The target is ParE, a plasmid stabilization system protein from Flavobacteriaceae.

Target sequence: MRKIIFSRRSKLQLEELIEYLEYRFSLITKEKFVATLDSFVVLIQKDPEIFPKSEANKKIRKCVISKQTTLYYSFNNQEIRLLSFFDTRQDPTKIKKIK

Starting nanobody, numbered sequentially along the chain: EVQLVESGGGVVQPGGSLRLSCAASGFTNNNPDSYWYRQAAGIERELIAAIDDSGRADYVDSVKGRFTISRDNSENTMYLQMNSLRAEDTGLYYCARDPSSRRLRFNLRYLIWGQGTLVTVSS

Backbone model:
């Protein structure tokens, strides 16, 4: 079974997103997000090719978790590497600048 | 060794009340984020109530106004007061804890669970 590895960027992004969801909405909202993310990661572990390839990089896969949140990941035979989270609720001004 | 033990389930008529308890032992943090879940037959386990390390409570809409989550830190025990019970509240009720309430989790299978207590609401 492939090991789940967080990149430094994805770890920070997830930490910030979880804190934001809890603070701005509720503990229930945060836990529902974590449960949803867990279910998607389990799917990726079972079949890492289940989600489409990124347009910019064929080695990167794009998992749309919700309208607001997308997970980007890569994998090899030993590991699944969670690369980044994109969430429109956390920093809309950063999103505009990145584009 | 960490352990959660639920109690207080039973059979009650519609409109009745029950108080569930969740006793914790072996935890180093007395105020972790804590949750009540329930599971009806043929349905996935549902998060219904939560309480954070400061005592702030939150509920799903289906139980809001009828259920109250609370905690007694001196007894390391969490409660769920259930009022105005309905037939659709029937199910197995689980308590769960985040063993580290201030740390973000990087192991996505992170909650500690009790074994559950059965609540039956029937006439």
């Amino acid at each position: 079974m492939r090991k789940i590895i967080f990149s430094r960027r994805s770890k920070l992004q997830l930490e910030e997103l979880i804190e934001y969801l809890e603070y701005r909405f509720s503990l229930i909202t945060k836990e529902k997000f974590v449960a949803t993310l867990d279910s998607f990661v389990v799917l990726i572990q079972k079949d890492p090719e289940i989600f489409p390839k990124s347009e910019a990089n064929k080695k990167i896969r794009k998992c749309v978790i919700s309208k607001q949140t997308t997970l980007y990941y890569s994998f090899n035979n030993q590991e699944i590497r969670l690369l980044s989270f994109f969430d429109t609720r956390q920093d809309p001004t950063k999103i505009k600048k990145i584009k | 060794e960490v352990q959660l033990v639920e109690s207080g389930g039973g059979v009650v008529q519609p409109g009745g009340s029950l108080r569930l308890s969740c006793a914790a032992s072996g935890f180093t943090n007395n105020n972790p984020d804590s949750y009540w879940y329930r599971q009806a037959a043929g349905i996935e386990r549902e998060l219904i109530a939560a309480i954070d390390d400061s005592g702030r409570a939150d509920y799903v809409d289906s139980v809001k106004g009828r259920f109250t989550i609370s905690r007694d830190n001196s007894e390391n025990t969490m409660y769920l007061q259930m009022n105005s019970l309905r037939a659709e509240d029937t199910g197995l009720y689980y308590c769960a804890r985040d063993p580290s309430s201030r740390r973000l989790r990087f192991n996505l299978r992170y909650l500690i669970w009790g074994q559950g207590t059965l609540v039956t609401v029937s006439s």

All structures and binding outcomes here come from prediction rather than experiment.

## Design 1: Y35→L, D58→P, L108→Y, R109→K

With binder mutations Y35→L, D58→P, L108→Y and R109→K, predicted affinity falls far below that of the starting nanobody, which remains the current lead. Originally, Y35 hydrogen-bonds to target K30 and E31, and D58 to target S26. L108 lies against target D38 and V41, and R109 forms a salt bridge with that same D38. The variant cannot be placed reliably, so we cannot tell which change matters.

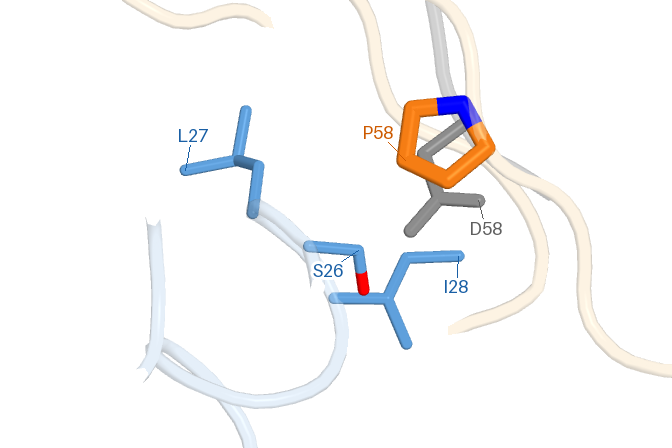
D58→P beside target S26, L27 and I28, with the old side chain gray, the new one orange and target residues blue. Throughout, dashed lines are the polar contacts of just the one model drawn; the description keeps to bonds found in a majority of the models.

## Design 2: D52→F

D52→F probably impairs binding severely, according to the prediction. The CDR2 aspartate sits near target E22, so removing its charge ought to relieve repulsion, yet no convincing complex emerges. An aromatic ring may be too bulky here.

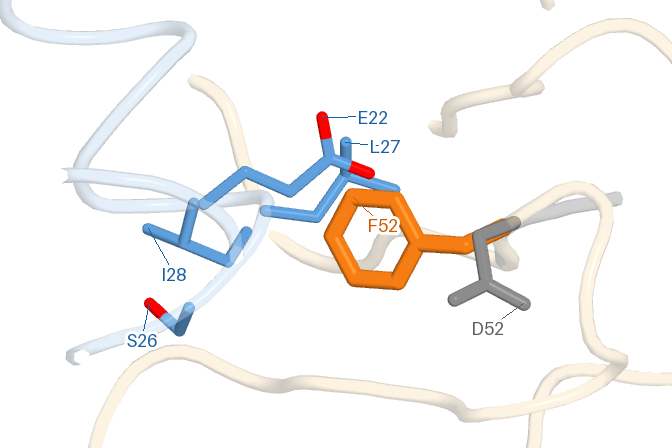
D52→F laid onto the earlier pose, near target E22, S26, L27 and I28.

## Design 3: R109→K

R109→K, in the binder's CDR3, has an essentially neutral influence on predicted binding and is not kept. Arginine's salt bridge with target D38 gives way to a glancing lysine contact, which suggests that the bridge contributes little.

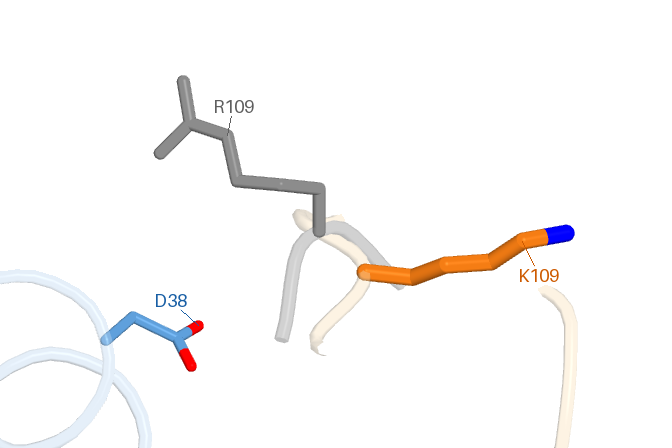
R109→K beside target D38.

## Design 4: Y35→M, R56→H, D58→P, L108→V

The combination of Y35→M, R56→H, D58→P and L108→V is predicted to bind far more loosely than the current lead. Binder R56 only grazes target E22 beforehand, but the other mutations remove the hydrogen-bonding groups of Y35 and D58 and shorten the side chain facing target D38 and V41. Without a trustworthy pose, the cause stays open.

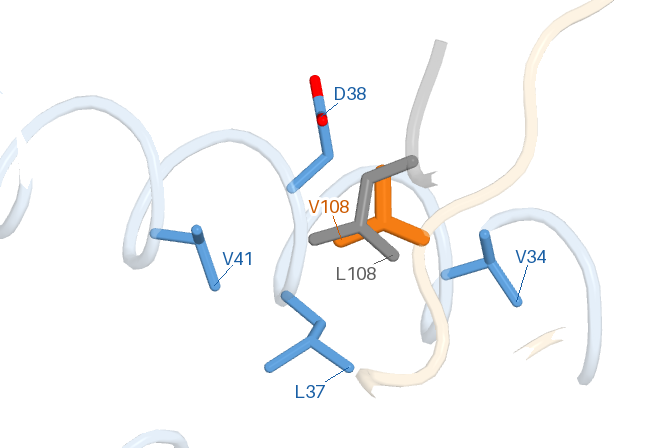
L108→V laid onto the earlier pose, near target V34, L37, D38 and V41.

## Design 5: L108→K

L108→K greatly weakens predicted binding. Leucine rests against target D38 and V41, and although lysine could in principle pair with the aspartate, the variant finds no dependable pose. The site seems to need leucine's nonpolar bulk more than a complementary charge.

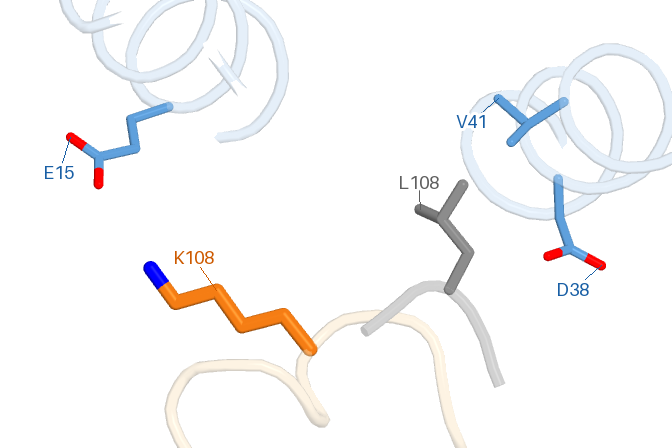
L108→K laid onto the earlier pose, with target E15, D38 and V41.

## Design 6: D33→I

With D33→I, computed affinity improves, and this becomes the current lead. The CDR1 aspartate contacts target L27 and forms a salt bridge with target K30, but it also lies near the target's acidic E22. Isoleucine only brushes all three, so shedding the repulsion may be worth more than the bridge.

The surroundings adjust too. Binder D52 exchanges its proximity to target E22 for contact with L27, binder D58 switches its hydrogen bond from target S26 to the L27 backbone, and binder F106 reaches target I4.

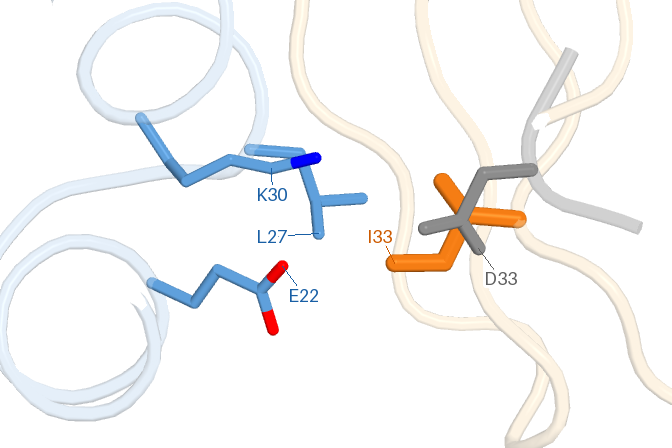
D33→I among target E22, L27 and K30.

## Design 7: I33→H, D58→F, Y59→M, L104→Y

Together, I33→H, D58→F, Y59→M and L104→Y are expected to impair binding badly. H33 meets target L27, and M59 stays marginal to target I28. F58 covers target S26 to I28, but its ring cannot reproduce aspartate's hydrogen bond to the backbone. Y104 keeps leucine's contact with target E15 while losing L14. Either loss could contribute, though neither is isolated.

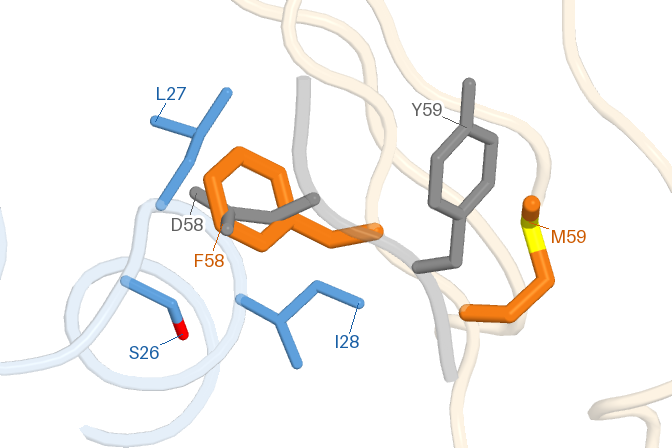
D58→F and Y59→M beside target S26, L27 and I28.

## Design 8: R109→G, L111→K

R109→G and L111→K, both within CDR3, favor modelled binding and are carried forward. R109 lies along target A35 and D38, whereas glycine hydrogen-bonds to D38 through its backbone. L111 hardly reaches target E31, whereas lysine forms a salt bridge with it. Both new interactions suit this acidic stretch of helix, and their contributions cannot be separated.

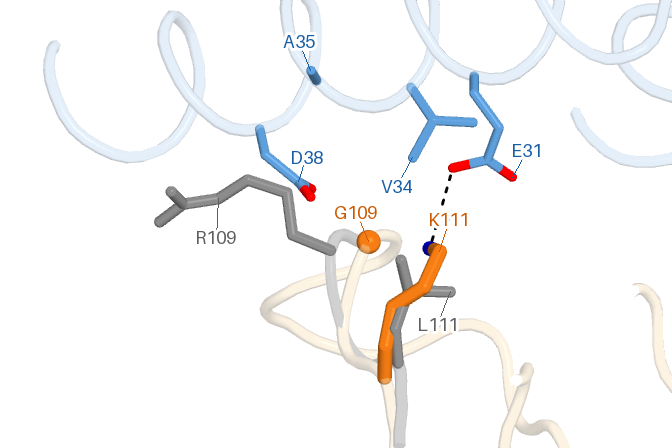
R109→G and L111→K with target E31, V34, A35 and D38.

## Design 9: D58→T, F106→I

D58→T with F106→I comes out much looser than the current lead in the prediction. Threonine touches target S26 and I28 but lacks aspartate's bond to the L27 backbone. I106 retains target I4 and gives up Q45. Binder Y35 and R56 also lose hydrogen bonds, to target K30 and the F25 backbone respectively, suggesting a wider disturbance of the polar contacts.

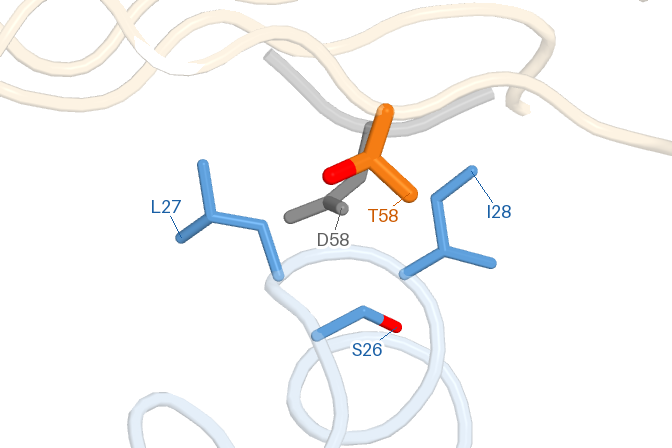
D58→T beside target S26, L27 and I28.

## Design 10: D58→M, Y59→F

D58→M and Y59→F sharply weaken computed binding, leaving no reliable complex to inspect. In the current lead, Y59 only skims target I28, while D58 bonds to the backbone of target L27. Methionine is a poor substitute for that acceptor, making it the likelier cause, though an unproven one.

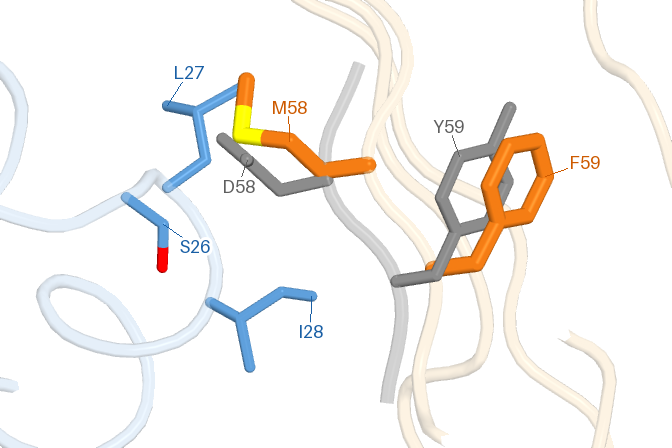
D58→M and Y59→F with target S26, L27 and I28.

## Design 11: I33→M, Y35→A

After I33→M and Y35→A, predicted affinity is lower than the current lead's. I33 contacts target L27 and Y35 hydrogen-bonds to target K30 and E31, but neither replacement holds a consistent contact. The binder shifts, its R56 releases the target backbone, and its D52 again approaches target E22. The tyrosine may help set the binder's orientation.

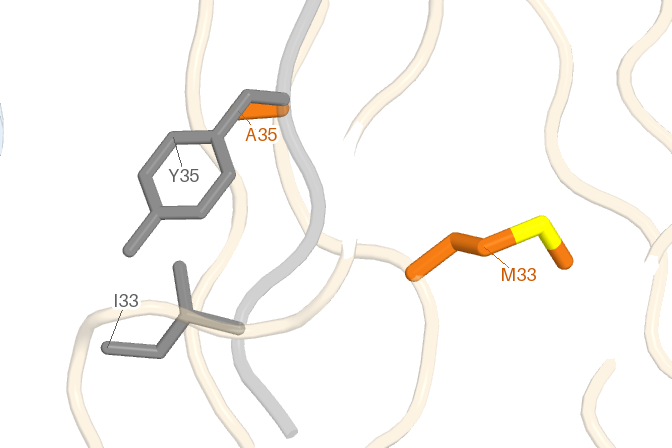
Y35→A and I33→M, with the old binder laid onto the new pose and no target residue near enough to draw.

## Design 12: L108→K

L108→K, now tried with I33, G109 and K111 in place, is predicted to impair binding heavily. In the current lead, leucine nestles against target L14 and L37 while its backbone bonds to D38. Lysine manages only a faint contact with target A35, and binder G109 loses its own bond to D38. A charged tip is presumably unwelcome between those leucines.

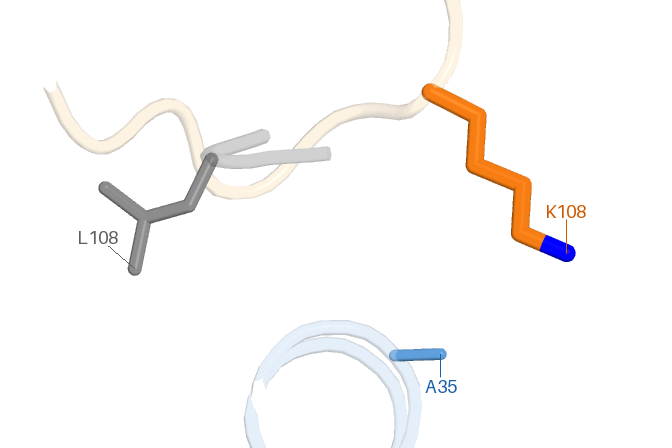
L108→K near target A35, with the old binder laid onto the new pose.

## Design 13: L108→T

L108→T, within the binder's CDR3, strongly disfavors predicted binding. Threonine contacts target V34 and hydrogen-bonds to D38, but leaves target L14 and L37 behind. Binder R56 and D58 also lose their existing bonds to the target backbone, although D58 finds others. A small polar residue apparently cannot replace leucine's hydrophobic fit.

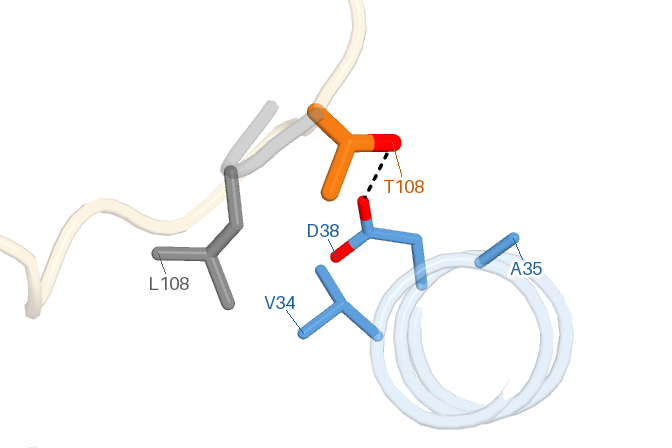
L108→T near target V34, A35 and D38, with the old binder laid onto the new pose.

## Design 14: D52→N, R103→F, R105→F, N107→K

The set D52→N, R103→F, R105→F and N107→K is modelled as tighter than the current lead and replaces it. R103 has no stable partner, whereas F103 settles against target F6, K11, L14 and E15, adjoining the patch that binder L108 uses. Binder R102 also gains contact with target I18.

N52 still meets target L27, F105 makes no lasting contact, and K107 remains peripheral to target D38. Burial of the F103 ring is the most plausible explanation, but it is not tested alone.

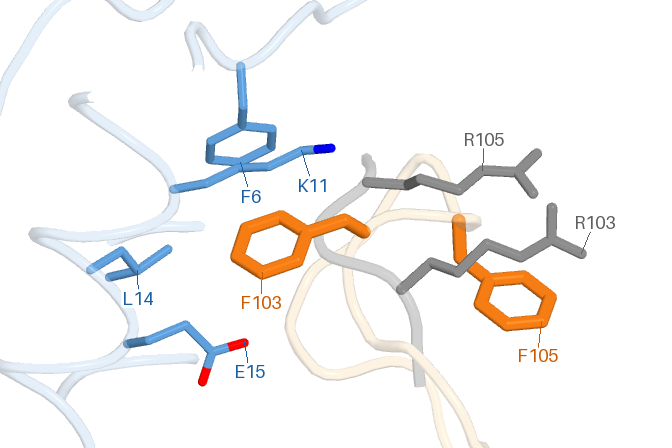
R103→F and R105→F with target F6, K11, L14 and E15.

## Design 15: D58→M, L108→V

D58→M and L108→V weaken expected binding drastically, and the variant's placement is uncertain. The current lead uses D58 to bond to the backbone of target L27, and L108 to reach target F6, L14 and L37. Methionine probably forfeits that bond, while valine may be too short for the patch.

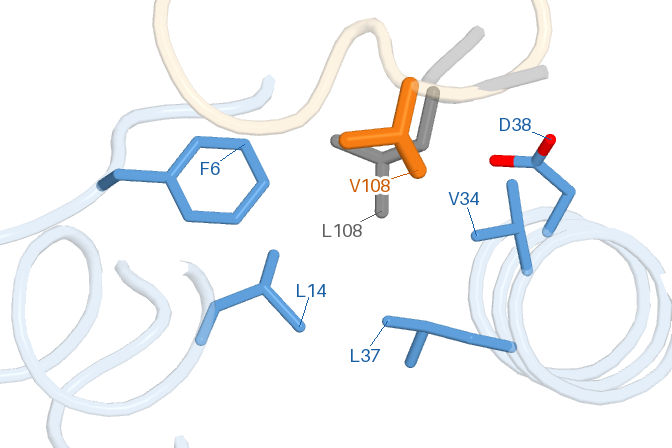
L108→V laid onto the earlier pose, among target F6, L14, V34, L37 and D38.

## Design 16: I33→T, D98→P

With I33→T and D98→P, predicted affinity stays about level, and the current lead stands. Threonine touches target L27 more lightly than isoleucine, proline removes a negative charge near target E31, and binder N52 gains a hydrogen bond to target E22. These effects may be small or may cancel.

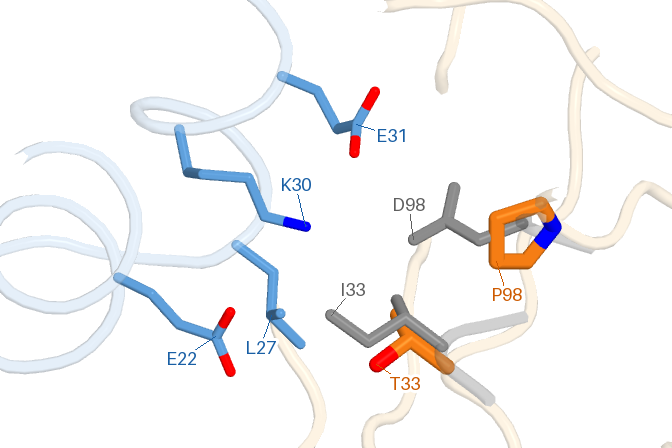
I33→T and D98→P with target E22, L27, K30 and E31.

## Design 17: I33→T, Y110→S

I33→T with Y110→S makes no appreciable difference to computed binding and is not adopted. Neither tyrosine nor serine at 110 engages the target consistently. T33 again eases off target L27 as binder N52 bonds to target E22, supporting the idea that position 33 does not specifically need isoleucine.

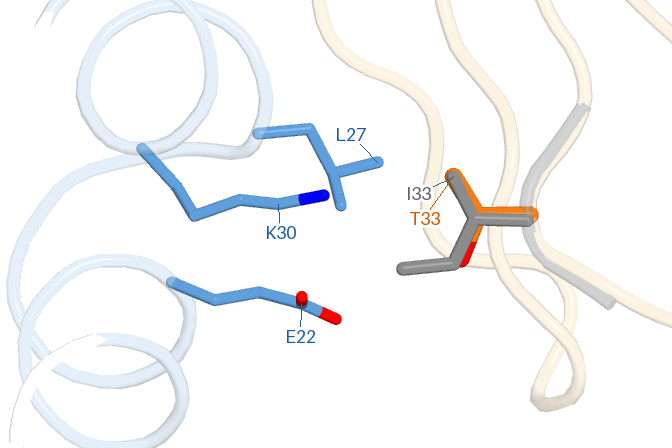
I33→T near target E22, L27 and K30.

## Design 18: I33→R, N52→Y, R56→S, L108→I

I33→R, N52→Y, R56→S and L108→I, spread across the binding loops, greatly disfavor predicted binding. R33 adds a salt bridge with target E22, and Y52 bonds to the backbone of target L27, but binder D58 loses that same bond. S56 drops arginine's bonds to the backbone of target E22 and F25. I108 keeps target F6 and L37, trades L14 for V41, and loses the backbone bond to D38. The new contacts seem unable to repay these losses.

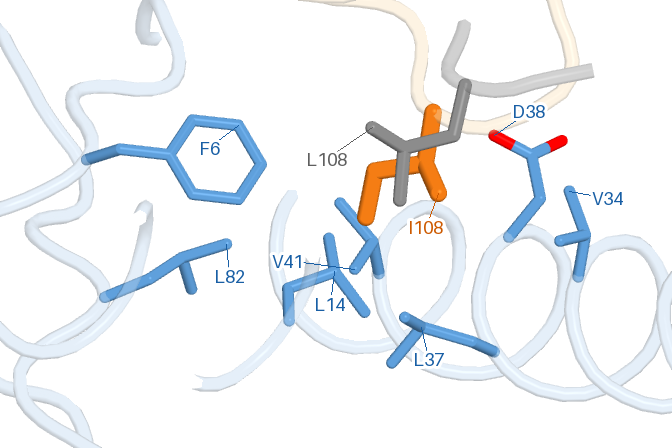
L108→I among target F6, L14, V34, L37, D38 and V41.

## The final design

The best overall is design 14, carrying D33→I, D52→N, R103→F, R105→F, N107→K, R109→G and L111→K. It is predicted to bind far better than the starting nanobody, with moderate confidence in the modelled interface.

Final sequence: EVQLVESGGGVVQPGGSLRLSCAASGFTNNNPISYWYRQAAGIERELIAAINDSGRADYVDSVKGRFTISRDNSENTMYLQMNSLRAEDTGLYYCARDPSSRFLFFKLGYKIWGQGTLVTVSS

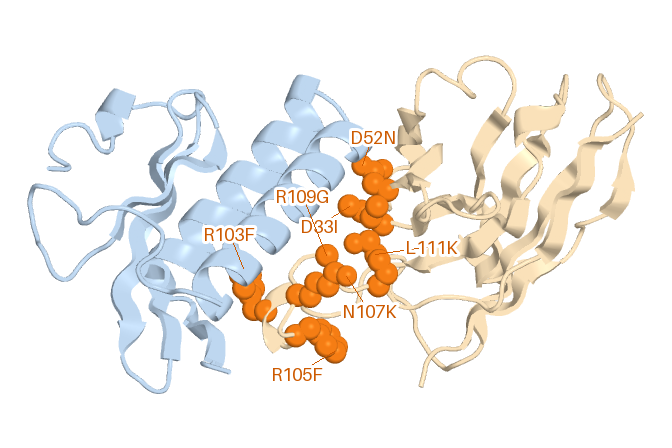
The whole final complex, with the target pale blue, the binder pale orange and side chains that differ from the start as orange spheres.

## What ParE wants from a binder

The predictions favor hydrophobic CDR3 side chains over target F6, L14 and L37: leucine at binder position 108 and, probably, phenylalanine at 103. Around them, the target's acidic residues take polar partners, with D38 bonding to the backbone of binder L108 and G109, and target E31 and E15 pairing with binder K111 and R102.

Along target E22 to E31, the favored designs keep binder Y35, R56 and D58 for hydrogen bonding. Position 33 does well with a modest uncharged side chain, isoleucine or threonine, beside target L27.

The clearest things to avoid are lysine or threonine at binder 108 and phenylalanine at 52, each very costly to predicted binding on its own, along with aspartate at 33. Every design that replaces Y35 or D58 also fares worse, though always alongside other mutations, so both are best preserved.